Interviewer: Our nanobody covers a patch of helix, strand and loop on a sugar diacid recognition domain-containing protein from Gammaproteobacteria.

The target sequence is: MSVYLLDEKLAQKIVERTMDIINCNINIMDAKGRIIASGDLNRVGEIHDGALLALSQGRTVDIDKAVIHSLHGVRPGINLPLKLDGKIIGVIGLTGDPTSLKEFGKLVCMTAEMMLE

The starting nanobody is: QVQLVESGGGLVQAGGSLRLSCAASGSTSSFVIMGWYRQAPGKQREVVATSFDVGIIYYADSVKGRFTISRDNDKNTVDLQMNNLKPEDTADYYCRALSVGRDSRVRYYWGQGTQVTVSS

In silico complex, binder last:
């Protein structure tokens, strides 16, 4: 039996805890690319194209300023798949310069995955 | 190295139809997004329709119900069927494709554009 553990309450807790660590906005998207938790609550419910790309590619997708005009609902940042039991269940996105965020993104993603277990 | 070539533009009377086609060459990688944008004189370029490789499709509100996007991944083509055209649909229409490189960065490509003119 598969158990889906990424609900809105848990996702928001993950956002709050990870934003204590890093000074950037954090978004969590479900497996359909919809923002279900964010440091900016006005964004909850929106479809995030960066998440859709990360889900489609099964890996991290960096979005810089040059490409935001081609995407819907995104700001510069990095989007990393969240995995549970080897399966992608959602995406965590960090807002900011992808070059500056690369190392922190890995740590934040690991922290989020530990909270899901 | 990636080239996007549009075709199918032209002059059409209001209420008519056109089918735009875009073919991509120069890459064996699948594109994650293919879509159509347009730019009317004196206005900013705007999204018309996008198609994700996972089957998700977005339409601008102004074209919903009138335009249909379709893609053929075997041919690396994306088409835009435009029905019930209105004078406000007059614009340069641009094909766009996006891929994700092995460095995790999004790369984008634009076509040269094809003119659509809708007369009253």
């Amino acid at each position: 039996m598969s158990v889906y553990l990424l609900d809105e309450k848990l996702a928001q807790k993950i956002v709050e805890r990870t934003m204590d660590i890093i000074n950037c906005n954090i978004n969590i998207m479900d497996a359909k690319g919809r923002i279900i938790a964010s440091g900016d609550l006005n964004r909850v419910g929106e479809i995030h194209d960066g998440a859709l790309l990360a889900l489609s590619q099964g890996r991290t997708v960096d979005i810089d300023k040059a490409v935001i005009h081609s995407l819907h609902g995104v700001r510069p940042g990095i989007n990393l798949p969240l995995k549970l039991d080897g399966k992608i269940i959602g995406v965590i996105g960090l807002t900011g310069d992808p070059t500056s965020l690369k190392e922190f993104g890995k740590l934040v993603c690991m922290t989020a995955e530990m909270m899901l277990e | 190295q990636v080239q996007l070539v549009e075709s199918g533009g032209g002059l059409v009377q209001a209420g008519g139809s056109l089918r735009l086609s875009c073919a991509a060459s120069g890459s064996t990688s699948s594109f994650v997004i293919m879509g159509w944008y347009r730019q009317a004189p004196g206005k900013q370029r705007e999204v018309v329709a996008t198609s994700f490789d996972v089957g998700i499709i977005y339409y601008a509100d102004s074209v919903k119900g009138r335009f249909t996007i379709s893609r053929d991944n075997d041919k690396n083509t994306v088409d835009l069927q435009m029905n019930n055209l209105k004078p406000e649909d007059t614009a340069d229409y641009y094909c766009r494709a996006l891929s994700v490189g092995r460095d995790s960065r999004v790369r984008y490509y634009w076509g040269q554009g094809t003119q659509v003119t809708v007369s009253s």

What holds them together?

Designer: Counting sequentially along each chain, without antibody numbering, CDR1 and CDR2 rest on the target helix bearing Leu52, Leu53 and Ser56. CDR3 follows the target from Arg59 to Asp64 and reaches its Val67, Ser70 and Leu71. These structures and all effects on binding are computed from a model's assessment of the interface, not measured.

Interviewer: The binder's Asp103, in CDR3, only grazes target Asp62. What does D103E do?

Designer: Predicted affinity is lower, and the mutant has no reliable pose. The charge is unchanged, so the extra length may suit the loop poorly, but so faint a contact explains little.

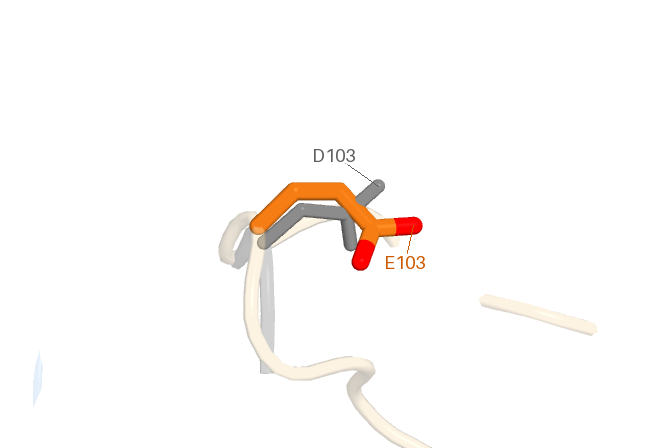
D103E, with no target residue near enough to draw; in close-ups, old side chains are gray, new ones orange and target residues blue. Here and below, any dashes link polar atoms that lie close in one sampled model; the description keeps to bonds found in a majority of the models.

Interviewer: What about S104V+V106G+Y108M? Binder Ser104 hydrogen-bonds to the backbones of target Thr60 and Asp62, while Val106 and Tyr108 lie against target Val67.

Designer: Computed binding goes down, with no dependable placement. Losing a hydroxyl and thinning the cover over Val67 could both cost something, but the replacements cannot be judged separately.

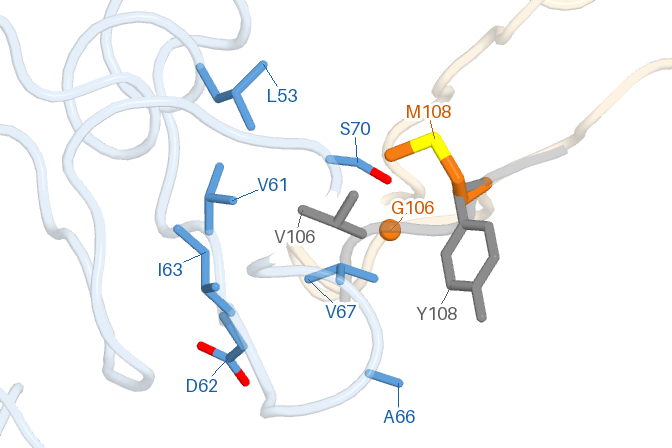
Y108M and V106G, with the designs superimposed, near target Val61, Asp62, Val67 and Ser70.

Interviewer: And S104Y alone, changing that same serine beside target Thr60 and Asp62?

Designer: It is expected to be a weaker binder, and its position is uncertain. Tyrosine keeps a hydroxyl, but probably holds it too far out to reach the backbone as serine does.

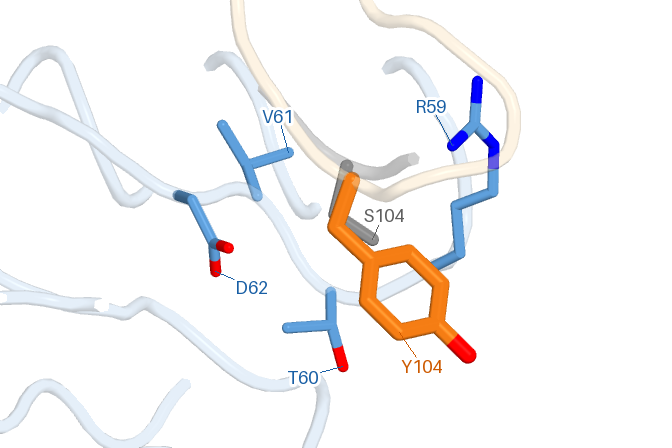
S104Y beside target Arg59, Thr60, Val61 and Asp62.

Interviewer: Binder Ile33 touches target Leu53, Phe52 covers target Asp49 and Leu52, and Val54 meets target Ser56. How does I33V+F52E+V54T fare?

Designer: Predicted affinity is lower, and no clear pose emerges. Glutamate could be repelled by Asp49, though the other replacements also trim nonpolar surface and may share the cost.

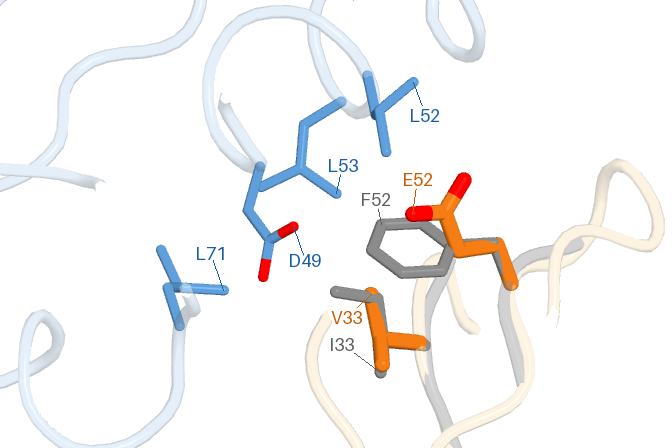
F52E and I33V, with the designs superimposed, near target Asp49, Leu52, Leu53 and Leu71.

Interviewer: Binder Val100 sits against target Gln57 and Val61, and its backbone hydrogen-bonds to target Arg59. What happens with V100Q?

Designer: Computed binding goes down. The model cannot place this mutant with confidence, but a polar amide is plausibly a poor substitute for a hydrocarbon next to Val61.

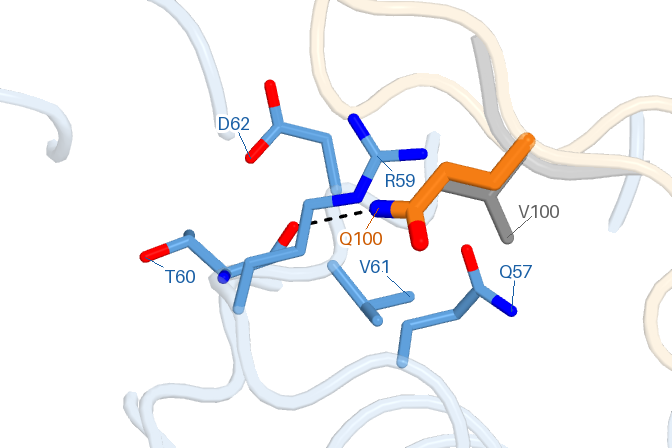
V100Q among target Gln57, Arg59, Thr60 and Val61.

Interviewer: In CDR2, Asp53 hydrogen-bonds to target Ser56. What of D53Y?

Designer: The mutant is expected to be a weaker binder, with its pose unresolved. A short carboxylate readily accepts a hydrogen bond from serine, and a bulky ring probably cannot reproduce that geometry.

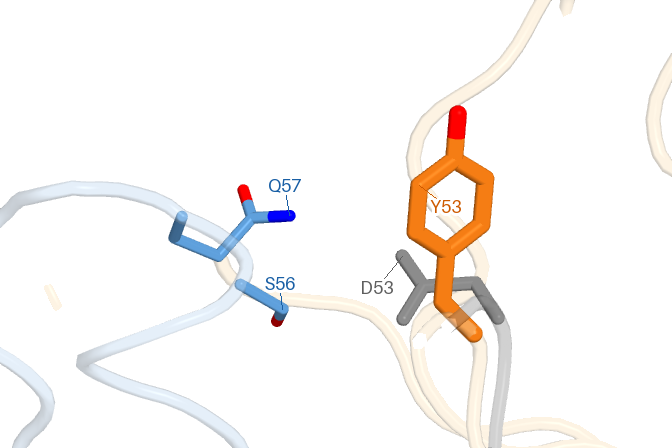
D53Y next to target Ser56 and Gln57.

Interviewer: Back at binder Asp103, which just brushes target Asp62, what does D103G give?

Designer: Lower predicted affinity and no trustworthy pose. Since both lengthening and removing the side chain are unfavorable, aspartate may help shape CDR3. The contacts themselves offer no explanation.

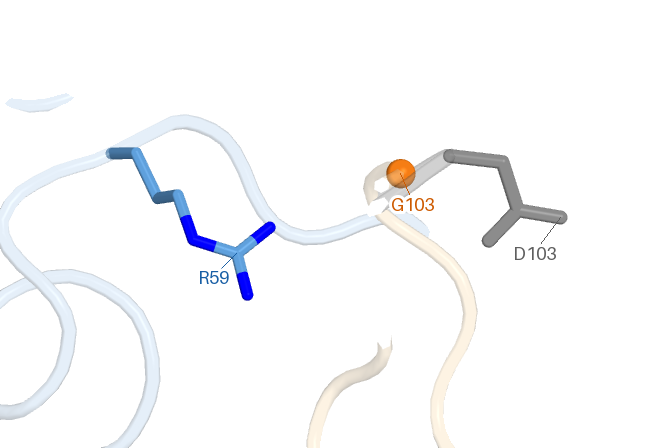
D103G near target Arg59.

Interviewer: Val32, in CDR1, nestles against target Leu53 and Gln57. How about V32Y?

Designer: Computed binding goes down, and the placement becomes doubtful. Valine fits close to the helix, where there may be too little room for tyrosine.

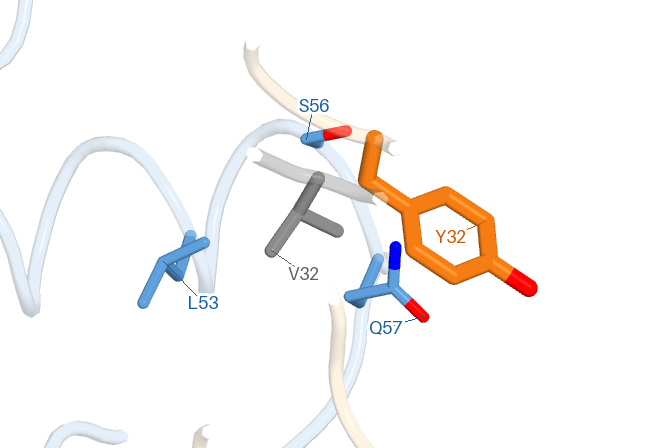
V32Y facing target Leu53, Ser56 and Gln57.

Interviewer: Consider V100L, at the binder valine that touches target Gln57 and Val61 and bonds through its backbone to Arg59.

Designer: This one is expected to be a stronger binder. Leucine keeps those contacts and also leans on Arg59. Elsewhere, binder Phe52 reaches target Leu53, and binder Asp53 hydrogen-bonds to target Gln57. Longer reach probably helps, provided the side chain stays nonpolar, as glutamine does not. This mutant becomes the working design.

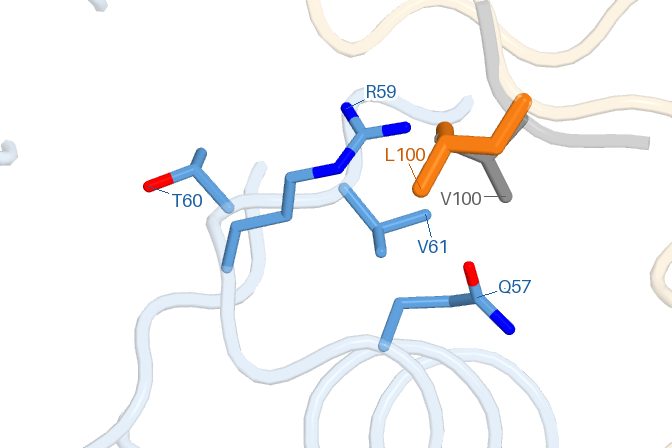
V100L among target Gln57, Arg59, Thr60 and Val61.

Interviewer: Binder Ser104 now rests on target Thr60, besides bonding to the Thr60 and Asp62 backbones. What does S104N do?

Designer: Predicted affinity is lower than the working design's, with no settled pose. Asparagine can hydrogen-bond too, so polarity alone seems insufficient. Serine's small size probably matters.

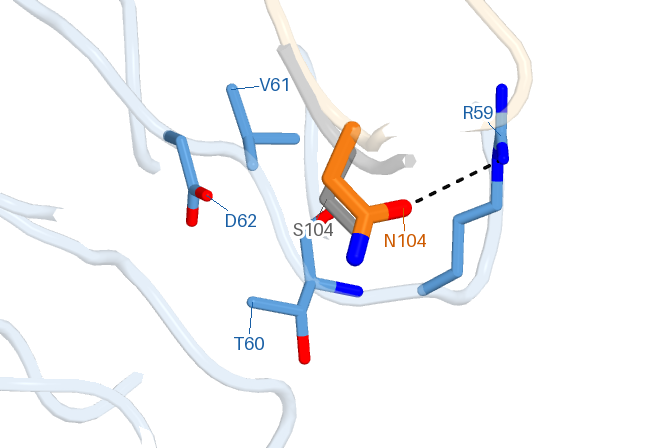
S104N alongside target Arg59, Thr60, Val61 and Asp62.

Interviewer: Arg107, in CDR3, has no consistent contact with the target. And R107S?

Designer: Computed binding goes down, and the model is unsure where the mutant sits. No lost contact accounts for that. The arginine might support the loop or contribute useful positive charge.

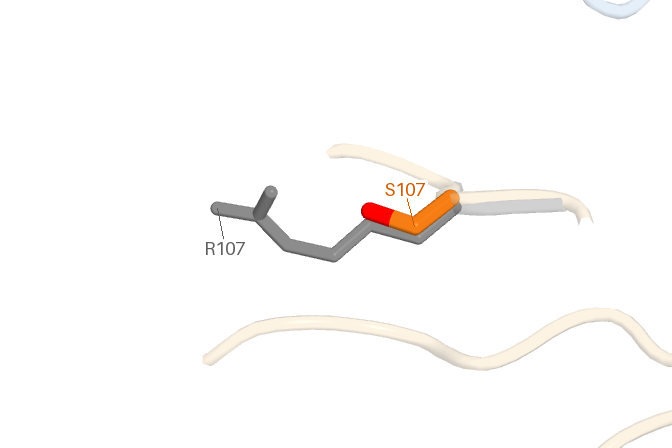
R107S, with no target residue close enough to show.

Interviewer: Binder Arg105 forms a salt bridge with target Asp64. What follows from R105I?

Designer: A weaker binder is expected, without a reliable pose. Isoleucine cannot pair with a carboxylate, so losing the bridge is the likely cause.

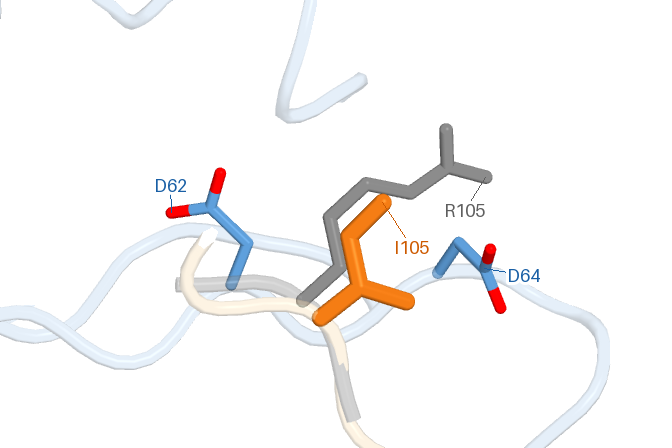
R105I near target Asp62 and Asp64.

Interviewer: What about S104P, again at the binder serine that bonds to target Thr60 and Asp62?

Designer: Predicted affinity is much lower, and no convincing pose appears. Proline lacks both the hydroxyl and a backbone NH, and it restricts the chain's shape. That probably disrupts the backbone pairing with Asp62, which tyrosine and asparagine could in principle retain.

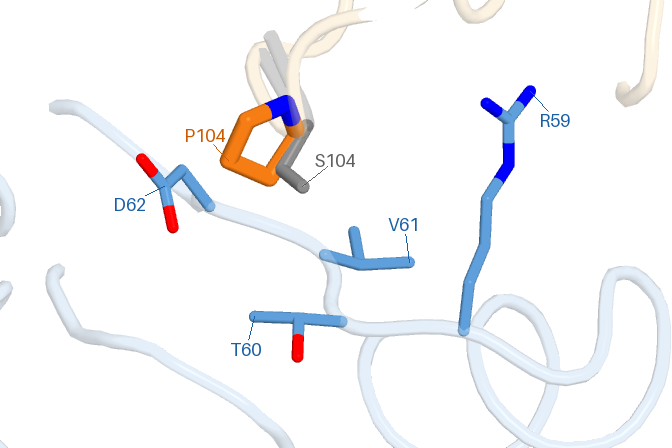
S104P by target Arg59, Thr60, Val61 and Asp62.

Interviewer: Tyr58, in CDR2, only skims target Ile47, Asp49 and Leu52. How does Y58R turn out?

Designer: Computed binding goes up sharply. Arginine forms a salt bridge with Asp49, and binder Val106 gains a backbone-to-backbone hydrogen bond with target Asp62. Trading a marginal contact for a charge pair plausibly explains the gain. The working design now carries V100L+Y58R.

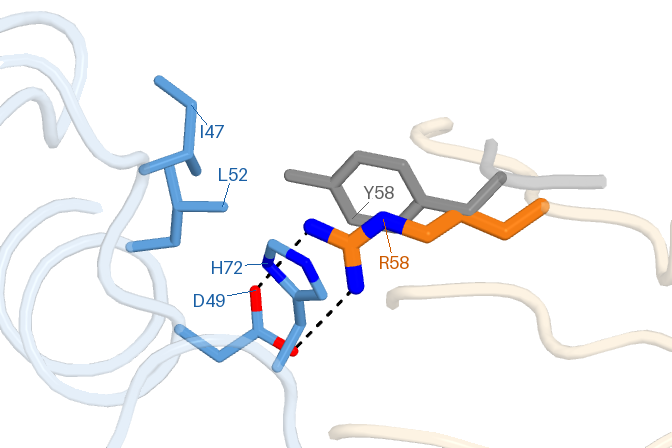
Y58R with target Ile47, Asp49, Leu52 and His72.

Interviewer: Take F52N+V54I+R58Y. Binder Phe52 lies on target Asp49, Leu52 and Leu53, Val54 touches target Ser56, and Arg58 makes that bridge to Asp49.

Designer: This is expected to be a far stronger binder. Asn52 hydrogen-bonds to the backbone of target Leu52, Ile54 stays against Ser56, and the restored Tyr58 rests on target Ile47. Binder Ile33 gains contact with target Leu52, framework Val47 meets target His72, and binder Asp53 regains its bond to Ser56. In exchange, binder Arg96 loses a hydrogen bond to target Ser70, Leu98 leaves that serine, and Ser104 no longer presses on Thr60.

Removing the phenyl ring may let the binder settle differently against the helix, though no replacement is isolated here. The Arg58 bridge appears dispensable in this setting. We carry this mutant forward as the working design.

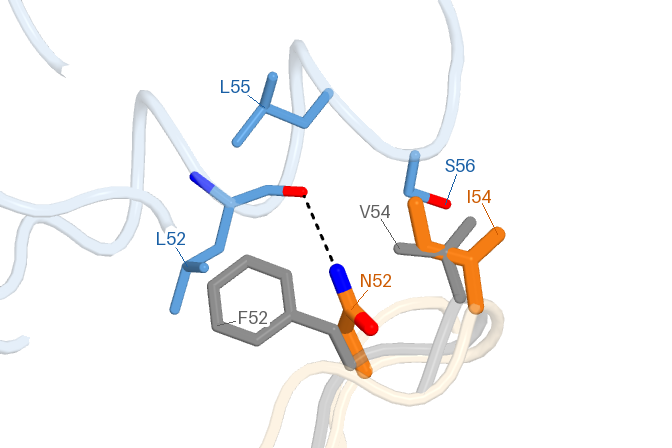
F52N and V54I, with the designs superimposed, near target Leu52, Leu55 and Ser56.

Interviewer: What does L98M+L100I+R105Y do? Binder Leu98 touches target Asp49, Leu53 and Leu71. Leu100 meets target Gln57, Arg59 and Val61, and Arg105 pairs with target Asp64.

Designer: Computed binding goes down steeply, leaving the pose undetermined. Tyrosine gives up the salt bridge, as isoleucine did, while the other replacements reshape nonpolar contacts. Any of them could contribute.

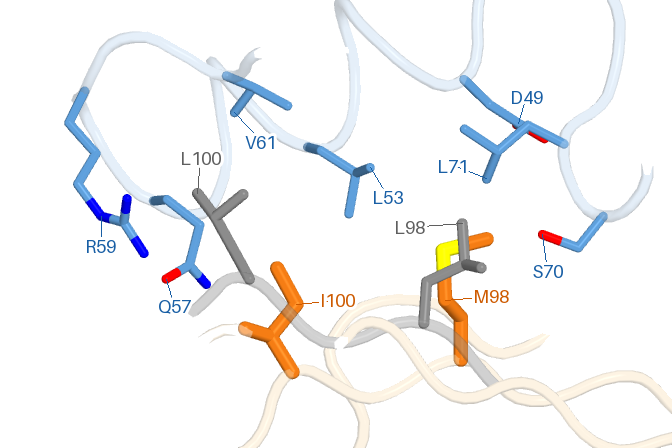
L98M and L100I amid target Asp49, Leu53, Gln57, Arg59, Val61 and Leu71.

Interviewer: And I56W+R105Y+Y108R? Binder Ile56 lies against target Lys32 and Leu52, Arg105 bridges to target Asp64, and Tyr108 covers target Val67 and Ser70.

Designer: Predicted affinity is far lower, again with no firm placement. Besides the missing bridge, tryptophan may crowd its site, and arginine brings charge beside nonpolar Val67. Their shares cannot be separated.

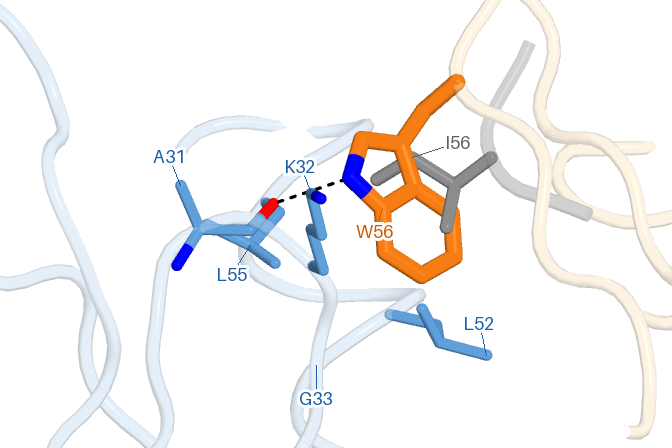
I56W near target Ala31, Lys32, Leu52 and Leu55.

Interviewer: Which design comes out best overall?

Designer: The one carrying F52N+V54I+V100L relative to the start, with position 58 back to tyrosine. Its predicted affinity is much higher than the starting nanobody's, and its interface is modelled with confidence.

Its sequence is: QVQLVESGGGLVQAGGSLRLSCAASGSTSSFVIMGWYRQAPGKQREVVATSNDIGIIYYADSVKGRFTISRDNDKNTVDLQMNNLKPEDTADYYCRALSLGRDSRVRYYWGQGTQVTVSS

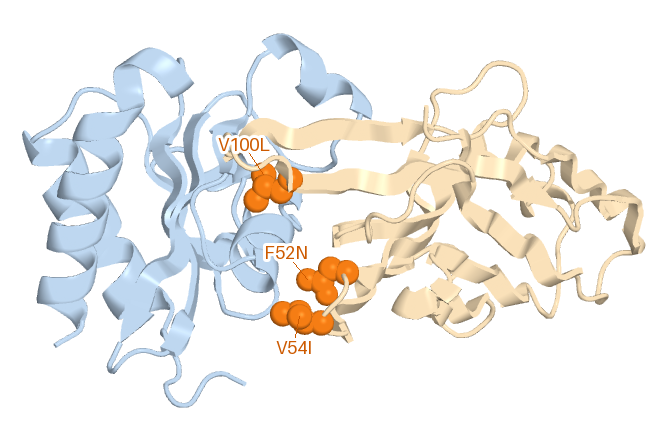
The whole final complex, with the target pale blue, the binder pale orange and side chains that differ from the start as orange spheres.

Interviewer: So what does this target want from a binder?

Designer: The predictions favor aliphatic cover over the target's Leu52, Leu53 and Leu71, supplied by binder Val32, Ile33, Ile56, Leu98 and Val106, with leucine at binder position 100 reaching target Arg59 and Val61. Binder Tyr58, Tyr108 and Trp110 add aromatic contacts at target Ile47, Val67 and Ser70 respectively.

They also favor compact polar side chains: binder Ser104 against the target backbone at Thr60 and Asp62, Asp53 at target Ser56, and Asn52, assessed only together with Ile54, at the target's Leu52 backbone. The target's acids suit arginine, with binder Arg105 pairing with Asp64 and, in the best design, Arg96 pairing with Asp49.

On the binder, the predictions argue against tyrosine at 32 or 53, glutamine at 100, losing the charge at 105, and anything larger than serine at 104, especially proline. They also favor keeping Asp103 and Arg107, although these hardly meet the target.